Interviewer: The target is the pyocin activator protein PrtN from Alteromonadales: MTKARNAAQSQTMYLLMAEYGATTLIPLEDFAFKVLGLSVNSAKSKAKSNELPFAVTRMYNSQKAPWVVHMQDLAAYIEDRCSAARIEWGKAQSF

The starting design is an 85-residue minibinder: SKEEQMEKFIDNMIKEMPVDEEAREKVRAAFEILMNLSKDEDEAEVYEELIESFDEEMKEKVDSMQILFLEAFLQLNAEEREENN

Co-folded model of the target and the binder:
């Protein structure tokens, strides 16, 4: 894809690191509401049923372990959502 | 302030929605919950119920607003951390 898309992905990673720290894995419950608009319980239910829009995994091998997502995957999801949203609002403003 | 900037962001997006006043008030209520960044499970469930009360066209618009709100919020938080240190 374009240089603009690569630059946007880098900025999103920077913003996530500023928000969540320099970490590779982010617990689902730390971002579920802000990013997905879901309660923690709803997010966990979707993680179990593989209904989240990105890969999640247990932090360790236990049904009680928190779900985590790789920060790079979360950044890609956010950027894809933002790109689509900007296009939609650009169409509205064009009228 | 950050809160004032986010309120203006919400106000500008909501006033451009082609919906009636009742729907606008529901969207504002949902975004007030988002703006508080609540970790309260009950408030998050209220947000989910508000979103589910919309038809599919409205859900798509609110979904677009929510992610742009998140982007703006993350940018302002990053700027605030730089100013504090």
């Amino acid at each position: 894809m374009t240089k603009a898309r690569n630059a946007a992905q880098s900025q999103t990673m920077y913003l996530l690191m500023a928000e969540y720290g320099a970490t590779t894995l982010i617990p689902l419950e730390d971002f579920a509401f802000k990013v997905l608009g879901l309660s923690v319980n709803s997010a966990k239910s979707k993680a179990k049923s593989n209904e989240l829009p990105f890969a999640v995994t247990r932090m360790y091998n236990s049904q009680k372990a928190p779900w985590v997502v790789h920060m790079q995957d979360l950044a890609a999801y956010i950027e894809d959502r933002c790109s689509a949203a900007r296009i939609e609002w650009g169409k509205a403003q064009s009228f | 302030s950050k809160e004032e900037q986010m309120e203006k962001f919400i106000d500008n997006m909501i006033k451009e929605m082609p919906v009636d006043e009742e729907a606008r008030e529901k969207v504002r209520a949902a975004f007030e919950i988002l703006m508080n960044l609540s970790k309260d499970e009950d408030e998050a469930e209220v947000y989910e119920e508000l979103i589910e009360s919309f038809d599919e066209e409205m859900k798509e618009k609110v979904d677009s607003m929510q992610i742009l709100f998140l982007e703006a919020f993350l940018q302002l938080n990053a700027e605030e951390r730089e100013e504090n240190n």

Where do they meet?

Designer: The binder's second and third helices gather around the target's Phe33, Lys34 and the loop from Gly37 to Ser39. Its fourth helix runs from the target's Trp89 past Arg81 to Glu19. Every structure and binding effect here is a computed prediction, with no experiment behind it. Each step makes replacements in the parent, the best binder so far.

Interviewer: What does Glu41Asp/Asn77Glu do?

Designer: It matches the parent in silico, so neither replacement is kept. The shorter Asp41 still hydrogen-bonds to the target's Asn41 and nearby backbone, but no longer to Ser39. Glu77 trades a hydrogen bond with the target's Glu19 for a like-charge encounter, at no evident net cost.

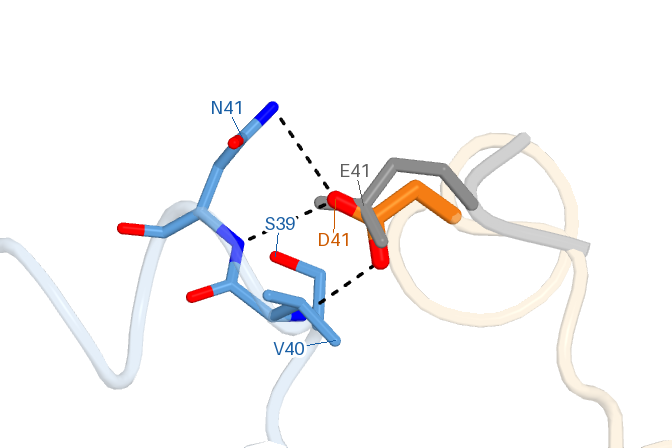
Glu41Asp is shown by the target's Ser39, Val40 and Asn41, with the old side chain gray, the new one orange and target residues blue. Here and below, any dashes link polar atoms that lie close in one sampled model; the text follows the consensus of the predictions, so the two can differ.

Interviewer: And Ala44Lys/Glu71Arg/Asn77Leu?

Designer: It underperforms badly in silico, with no reliable pose to inspect. In the parent, Ala44 nestles against the target's Phe33 and Ser39, Glu71 pairs with its Arg86, and Asn77 bonds to its Glu19. Crowding, charge repulsion and a lost hydrogen bond are all plausible causes.

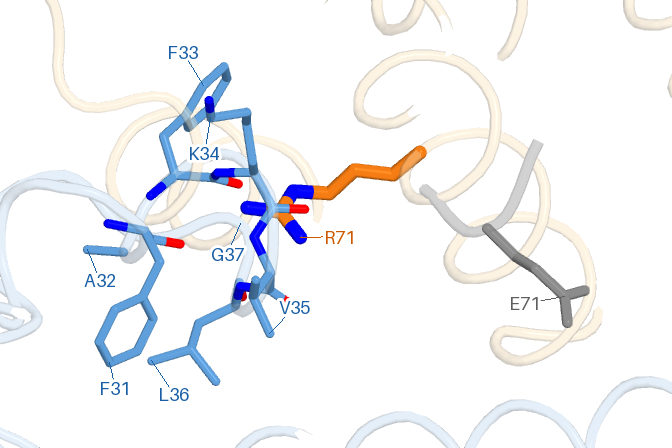
Glu71Arg is shown with the variant laid onto the parent's pose, alongside the target's Phe31 through Gly37.

Interviewer: What about Val19Ile?

Designer: Predicted affinity is essentially unchanged, and the parent stays. Neither side chain at this loop position makes lasting contact with the target.

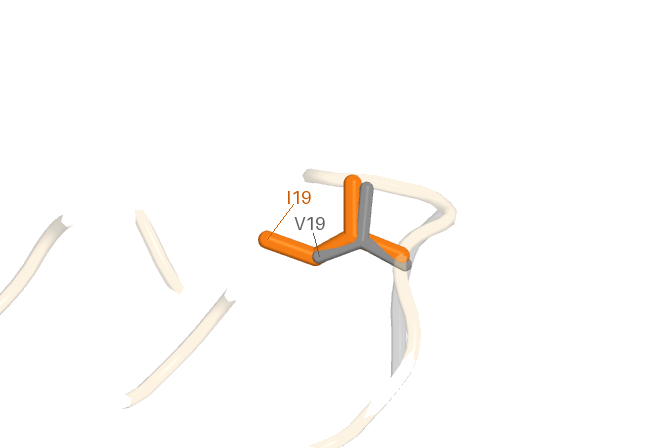
Val19Ile is shown with no target residue close enough to draw.

Interviewer: How does Leu37Val fare?

Designer: It outperforms in silico and becomes the parent. Leu37 rests on the target's Lys34, which the smaller valine only grazes. Meanwhile the binder's Leu34 gains a backbone hydrogen bond to that lysine, Phe73 settles against it, and Glu48 adds a bond to the target's Ser39. Trimming the loop residue may let its neighbors fit better.

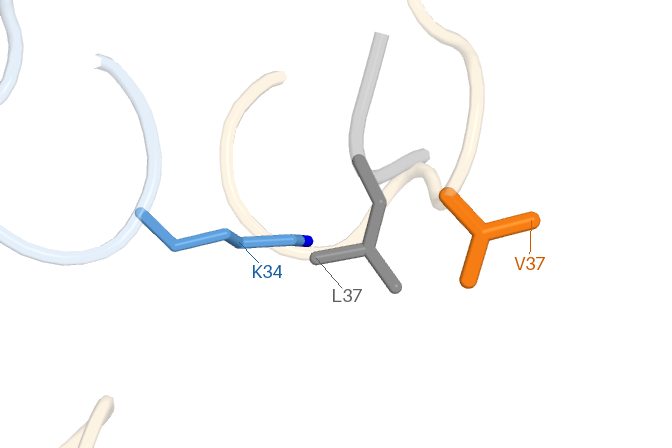
Leu37Val is shown beside the target's Lys34.

Interviewer: Now Met13Ile/Leu34Tyr/Tyr47Thr?

Designer: This is expected to reduce affinity sharply, and is dropped. Ile13 still meets the target's Trp89. Tyr34 reaches the target's Gly37 but loses the backbone bond to Lys34, while Thr47 keeps Phe33 and gives up Gly37. Moving the aromatic ring may spoil the fit around this loop, though no single replacement can be blamed.

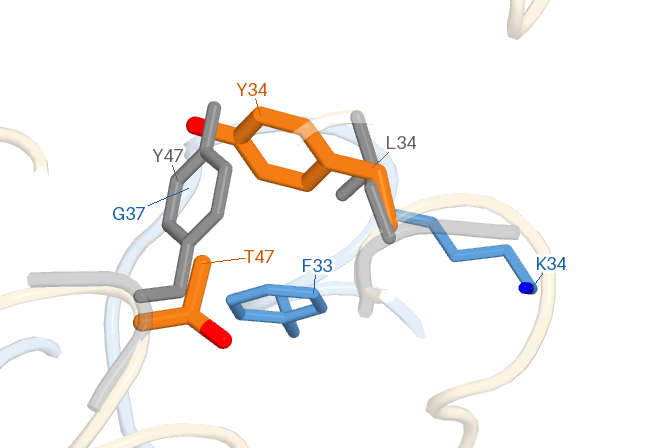
Leu34Tyr and Tyr47Thr are shown with the target's Phe33, Lys34 and Gly37.

Interviewer: What comes of Ala44Glu/Ile67Ala/Glu71Thr?

Designer: It underperforms in silico, so the parent stands. Glu44 keeps alanine's partners. Ile67 covers the target's Ile78, Arg81 and Cys82, but alanine reaches only Arg81, and Thr71 forfeits the salt bridge to the target's Arg86. Thinner coverage of this helix probably contributes.

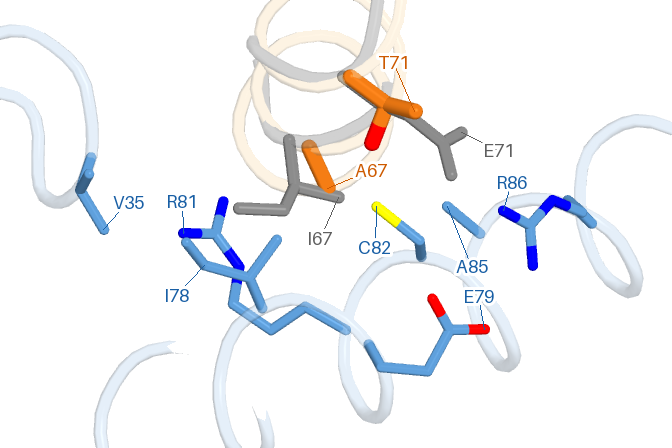
Ile67Ala and Glu71Thr are shown with target residues including Ile78, Arg81, Cys82 and Arg86.

Interviewer: And Met13Lys/Leu34Met?

Designer: The pair is expected to enhance affinity, and both carry forward. Lys13 lies on the target's Trp89 as methionine did, and the binder's Lys61 joins it; lysine's long chain and charge suit an aromatic face. Flexible Met34 extends its packing from the target's Phe33 to Lys34. Either replacement could be responsible.

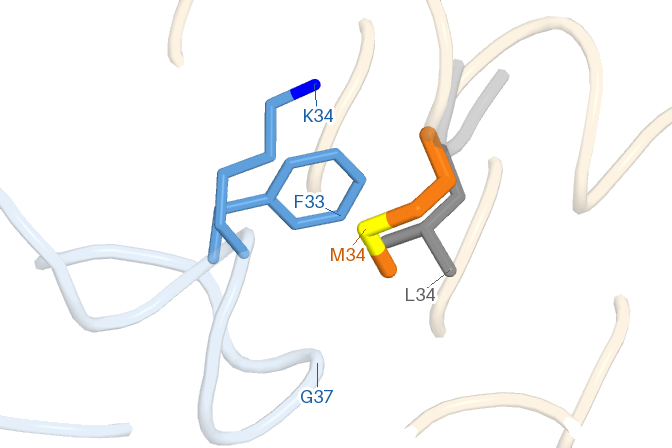
Leu34Met is shown with the target's Phe33, Lys34 and Gly37.

Interviewer: What happens with Ser64Phe/Asn77Arg/Arg81Lys?

Designer: The variant underperforms by a wide margin in silico and is set aside. Phe64 packs against the target's Trp89 where serine formed a hydrogen bond, and Lys61 leaves that ring. Arg77 gains a salt bridge to the target's Glu19, but Lys81 loses arginine's bond to the target's Ala18 backbone. The lost contacts may outweigh the new pairing.

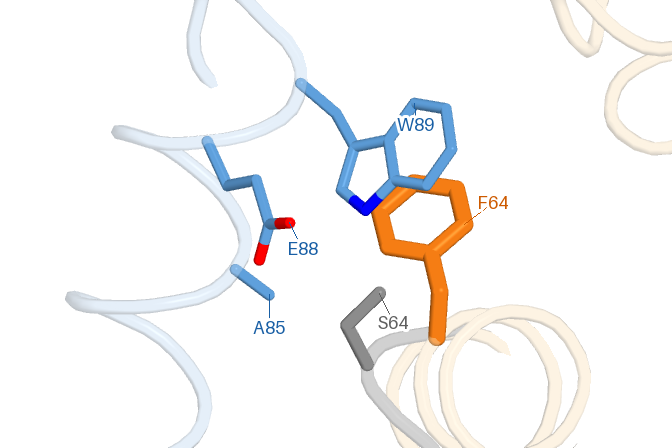
Ser64Phe is shown with the target's Ala85, Glu88 and Trp89.

Interviewer: How about Gln66Lys/Phe73Met/Leu74Phe?

Designer: Expected affinity falls steeply, and none is kept. Lys66 bonds to the target's backbone but lacks glutamine's link to the target's Arg81. Met73 lets go of the target's Lys34, while Phe74 adds contact with its Leu16. The binder's Lys13 and Glu16 also leave Trp89, suggesting a broader shift.

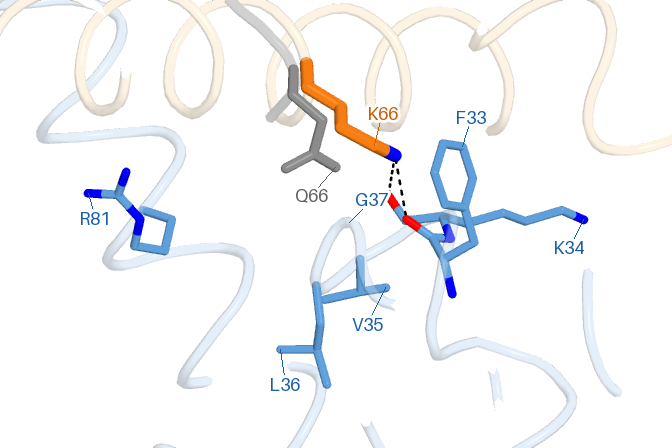
Gln66Lys is shown with the target's Phe33 through Gly37 and Arg81.

Interviewer: And Met58Leu/Ser64Phe?

Designer: It heavily underperforms in silico, leaving the parent in place. Position 58 has no stable target contact either way. Phe64 lies on the target's Ala84, Ala85 and Glu88, without serine's bond to Trp89. Farther off, the binder's Ile33 leaves the target's Phe33, so the whole binder may sit differently.

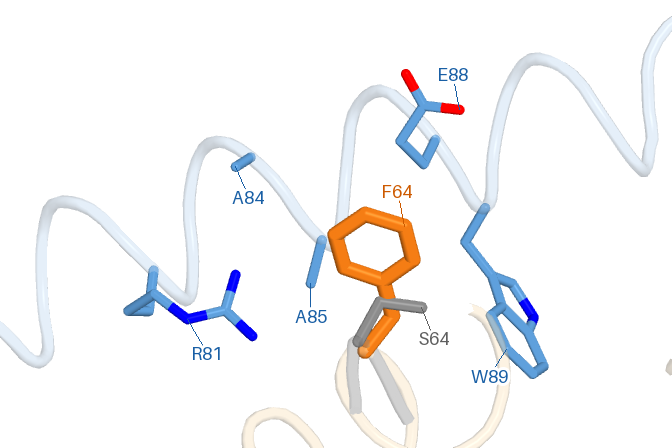
Ser64Phe is shown with the target's Arg81, Ala84, Ala85, Glu88 and Trp89.

Interviewer: What about Leu68Ile/Leu70Tyr/Phe73Gly?

Designer: A large reduction in affinity is expected, so these are discarded. Tyr70 adds a hydrogen bond to the target's Tyr20, but Ile68 no longer reaches its Trp89, and Gly73 has nothing to lay against its Lys34. Lost packing is a likely cause, and glycine may also loosen the helix.

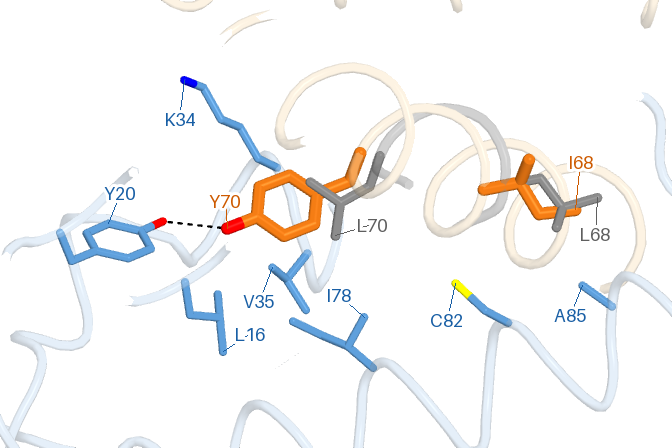
Leu70Tyr and Leu68Ile are shown with target residues including Tyr20, Val35, Ile78 and Ala85.

Interviewer: How does Pro18Asn/Gln66Lys/Ile67Phe do?

Designer: It outperforms in silico, and all three enter the parent. Position 18 stays clear of the target. Lys66 keeps a bond to the target's Val35 backbone and touches Gly37, giving up glutamine's other bonds. Phe67 exchanges the target's Ile78 for Tyr77 while retaining Arg81 and Cys82. Aromatic packing is an appealing explanation, but it is not isolated. Evidently Lys66 is acceptable in this company.

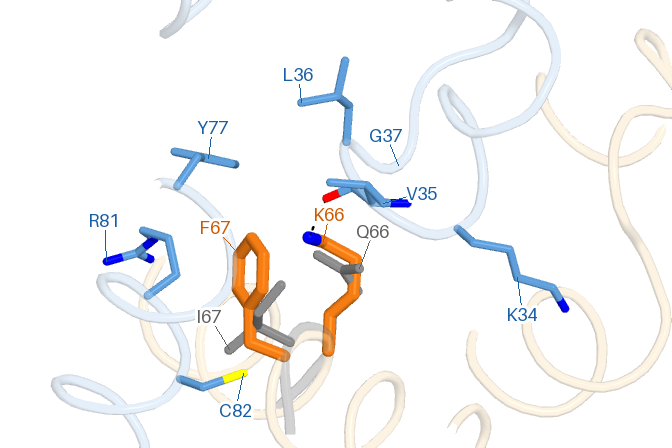
Ile67Phe and Gln66Lys are shown with target residues including Val35, Gly37, Tyr77, Arg81 and Cys82.

Interviewer: What does Asn77Arg do by itself?

Designer: It is level with the parent in silico and is not adopted. A salt bridge to the target's Glu19 replaces the hydrogen bond, while the binder's Val37 loses its contacts. With glutamate also tolerated earlier, charge here seems to matter little.

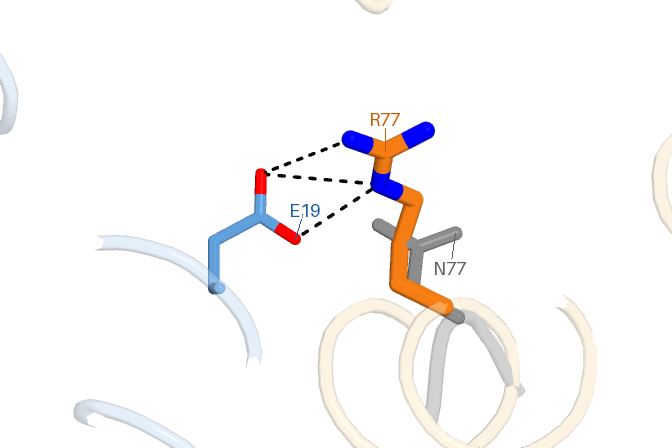
Asn77Arg is shown beside the target's Glu19.

Interviewer: And Met34Gly?

Designer: That alone is expected to reduce affinity greatly, so methionine stays. The backbone bond to the target's Lys34 survives, but packing against Phe33 and Lys34 disappears. This points to the side chain's hydrophobic bulk, although glycine could also weaken the helix.

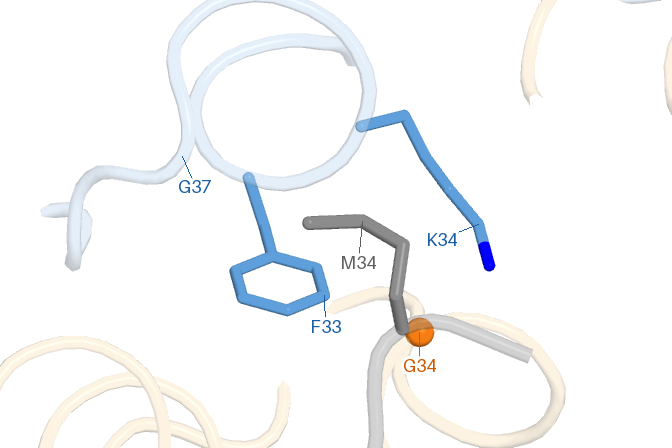
Met34Gly is shown with the target's Phe33, Lys34 and Gly37.

Interviewer: What of Gln75Lys?

Designer: No real change in affinity is expected, and glutamine remains. Lysine leans on the target's Leu15, which glutamine only brushes, but the binder's Val37 again loses contacts. The extra packing brings no apparent net benefit.

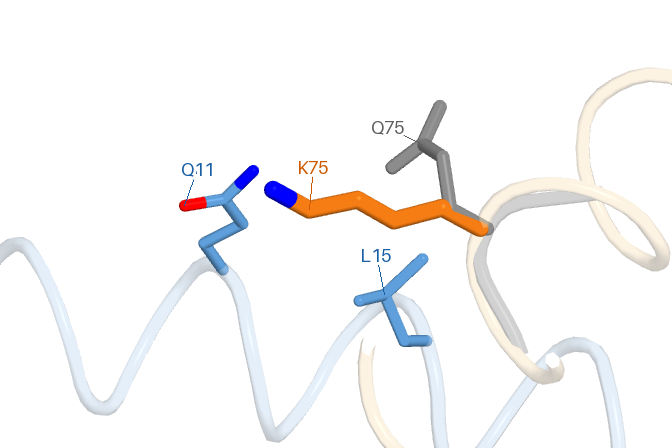
Gln75Lys is shown with the target's Gln11 and Leu15.

Interviewer: And Glu41Arg/Phe67Asp?

Designer: It underperforms severely in silico, yields no trustworthy pose and is rejected. The parent's Glu41 accepts hydrogen bonds from the target's Val40 and Asn41 backbone, which an arginine side chain cannot do. Asp67 puts a small charged group where a ring covered the target's Tyr77 and Cys82. Either could be disruptive.

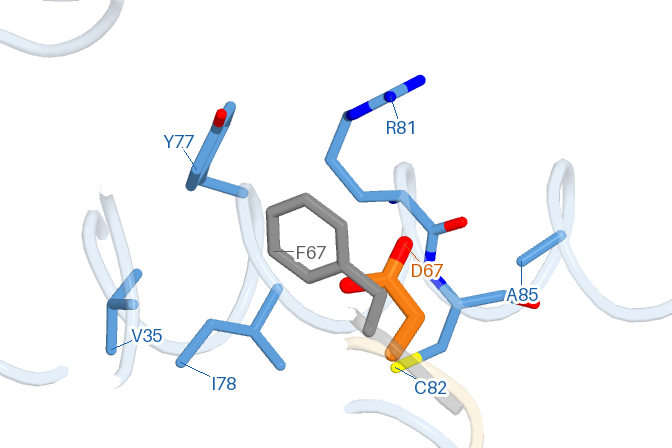
Phe67Asp is shown with the variant laid onto the parent's pose, by target residues including Tyr77, Arg81 and Cys82.

Interviewer: How does Ser64Phe/Phe73Trp compare?

Designer: It ties in silico, so the parent is retained. Phe64 swaps hydrogen bonds to the target's Glu88 and Trp89 for packing on them and on Ala84 and Ala85. Trp73 keeps the target's Lys34 and reaches Glu19. Phe64 is therefore not always costly; its effect seems to depend on its surroundings.

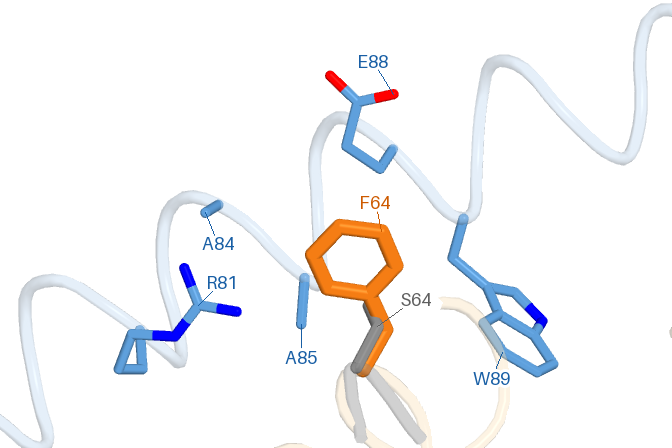
Ser64Phe is shown with the target's Arg81, Ala84, Ala85, Glu88 and Trp89.

Interviewer: What about Met58Leu/Arg81Lys?

Designer: The pair is expected to reduce affinity and is not kept. Lys81 retains the bond to the target's Ala18 backbone but loses the salt bridge to Glu19. Leu58 still makes no lasting target contact, though it might alter the binder's own packing. Each also appeared in an earlier losing variant, so the blame stays open.

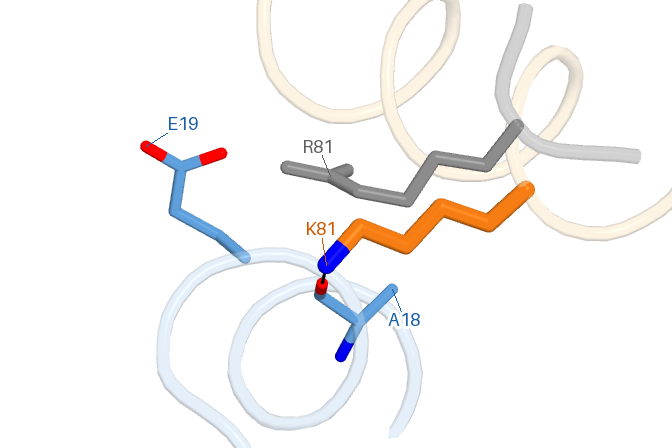
Arg81Lys is shown with the target's Ala18 and Glu19.

Interviewer: And Val37Phe/Ser64Trp/Phe67Ile?

Designer: It strongly underperforms in silico and is dropped. Phe37 keeps the target's Phe33 but loses the backbone bond to Lys34. Trp64 replaces hydrogen bonds with packing, Lys61 leaves the target's Trp89, and Ile67 cannot reach its Tyr77. Misplaced bulk may be the cause.

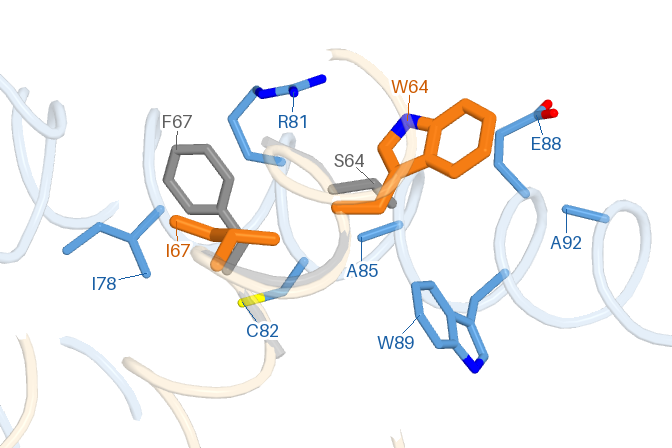
Phe67Ile and Ser64Trp are shown with target residues including Arg81, Cys82, Glu88 and Trp89.

Interviewer: Which design is best overall?

Designer: The one carrying Met13Lys/Pro18Asn/Leu34Met/Leu37Val/Gln66Lys/Ile67Phe, which far outperforms the start in silico and has a confidently predicted interface: SKEEQMEKFIDNKIKEMNVDEEAREKVRAAFEIMMNVSKDEDEAEVYEELIESFDEEMKEKVDSMKFLFLEAFLQLNAEEREENN

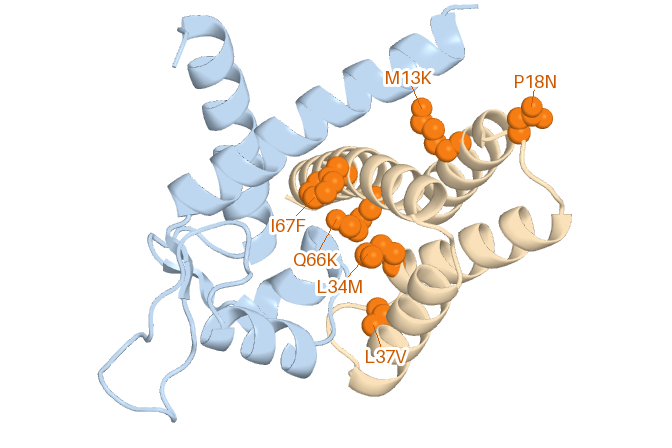
The final complex is shown with the target pale blue, the binder pale orange and side chains differing from the start as orange spheres.

Interviewer: So what does this target want from a binder?

Designer: The predictions favor close packing around the target's Phe33 and Lys34: a flexible hydrophobic side chain at binder position 34 and a compact one at 37. These are the clearest lessons, since single replacements support them.

Combined replacements suggest the rest. Tyr47 and an aromatic residue at 73 complete that patch, Phe67 covers the target's Tyr77, Arg81 and Cys82, and Leu68, Lys13 and Lys61 surround its Trp89. Among polar contacts, the predictions favor an acid at 41 for the target's backbone, Glu71 for its Arg86, and Arg81 for its Ala18 and Glu19.

They disfavor glycine at 34 and, less certainly, glycine at 73, small side chains at 67, and charge reversals at 41 or 71. Extra bulk at 64 or extra contacts at 75 and 77 bring no predicted gain.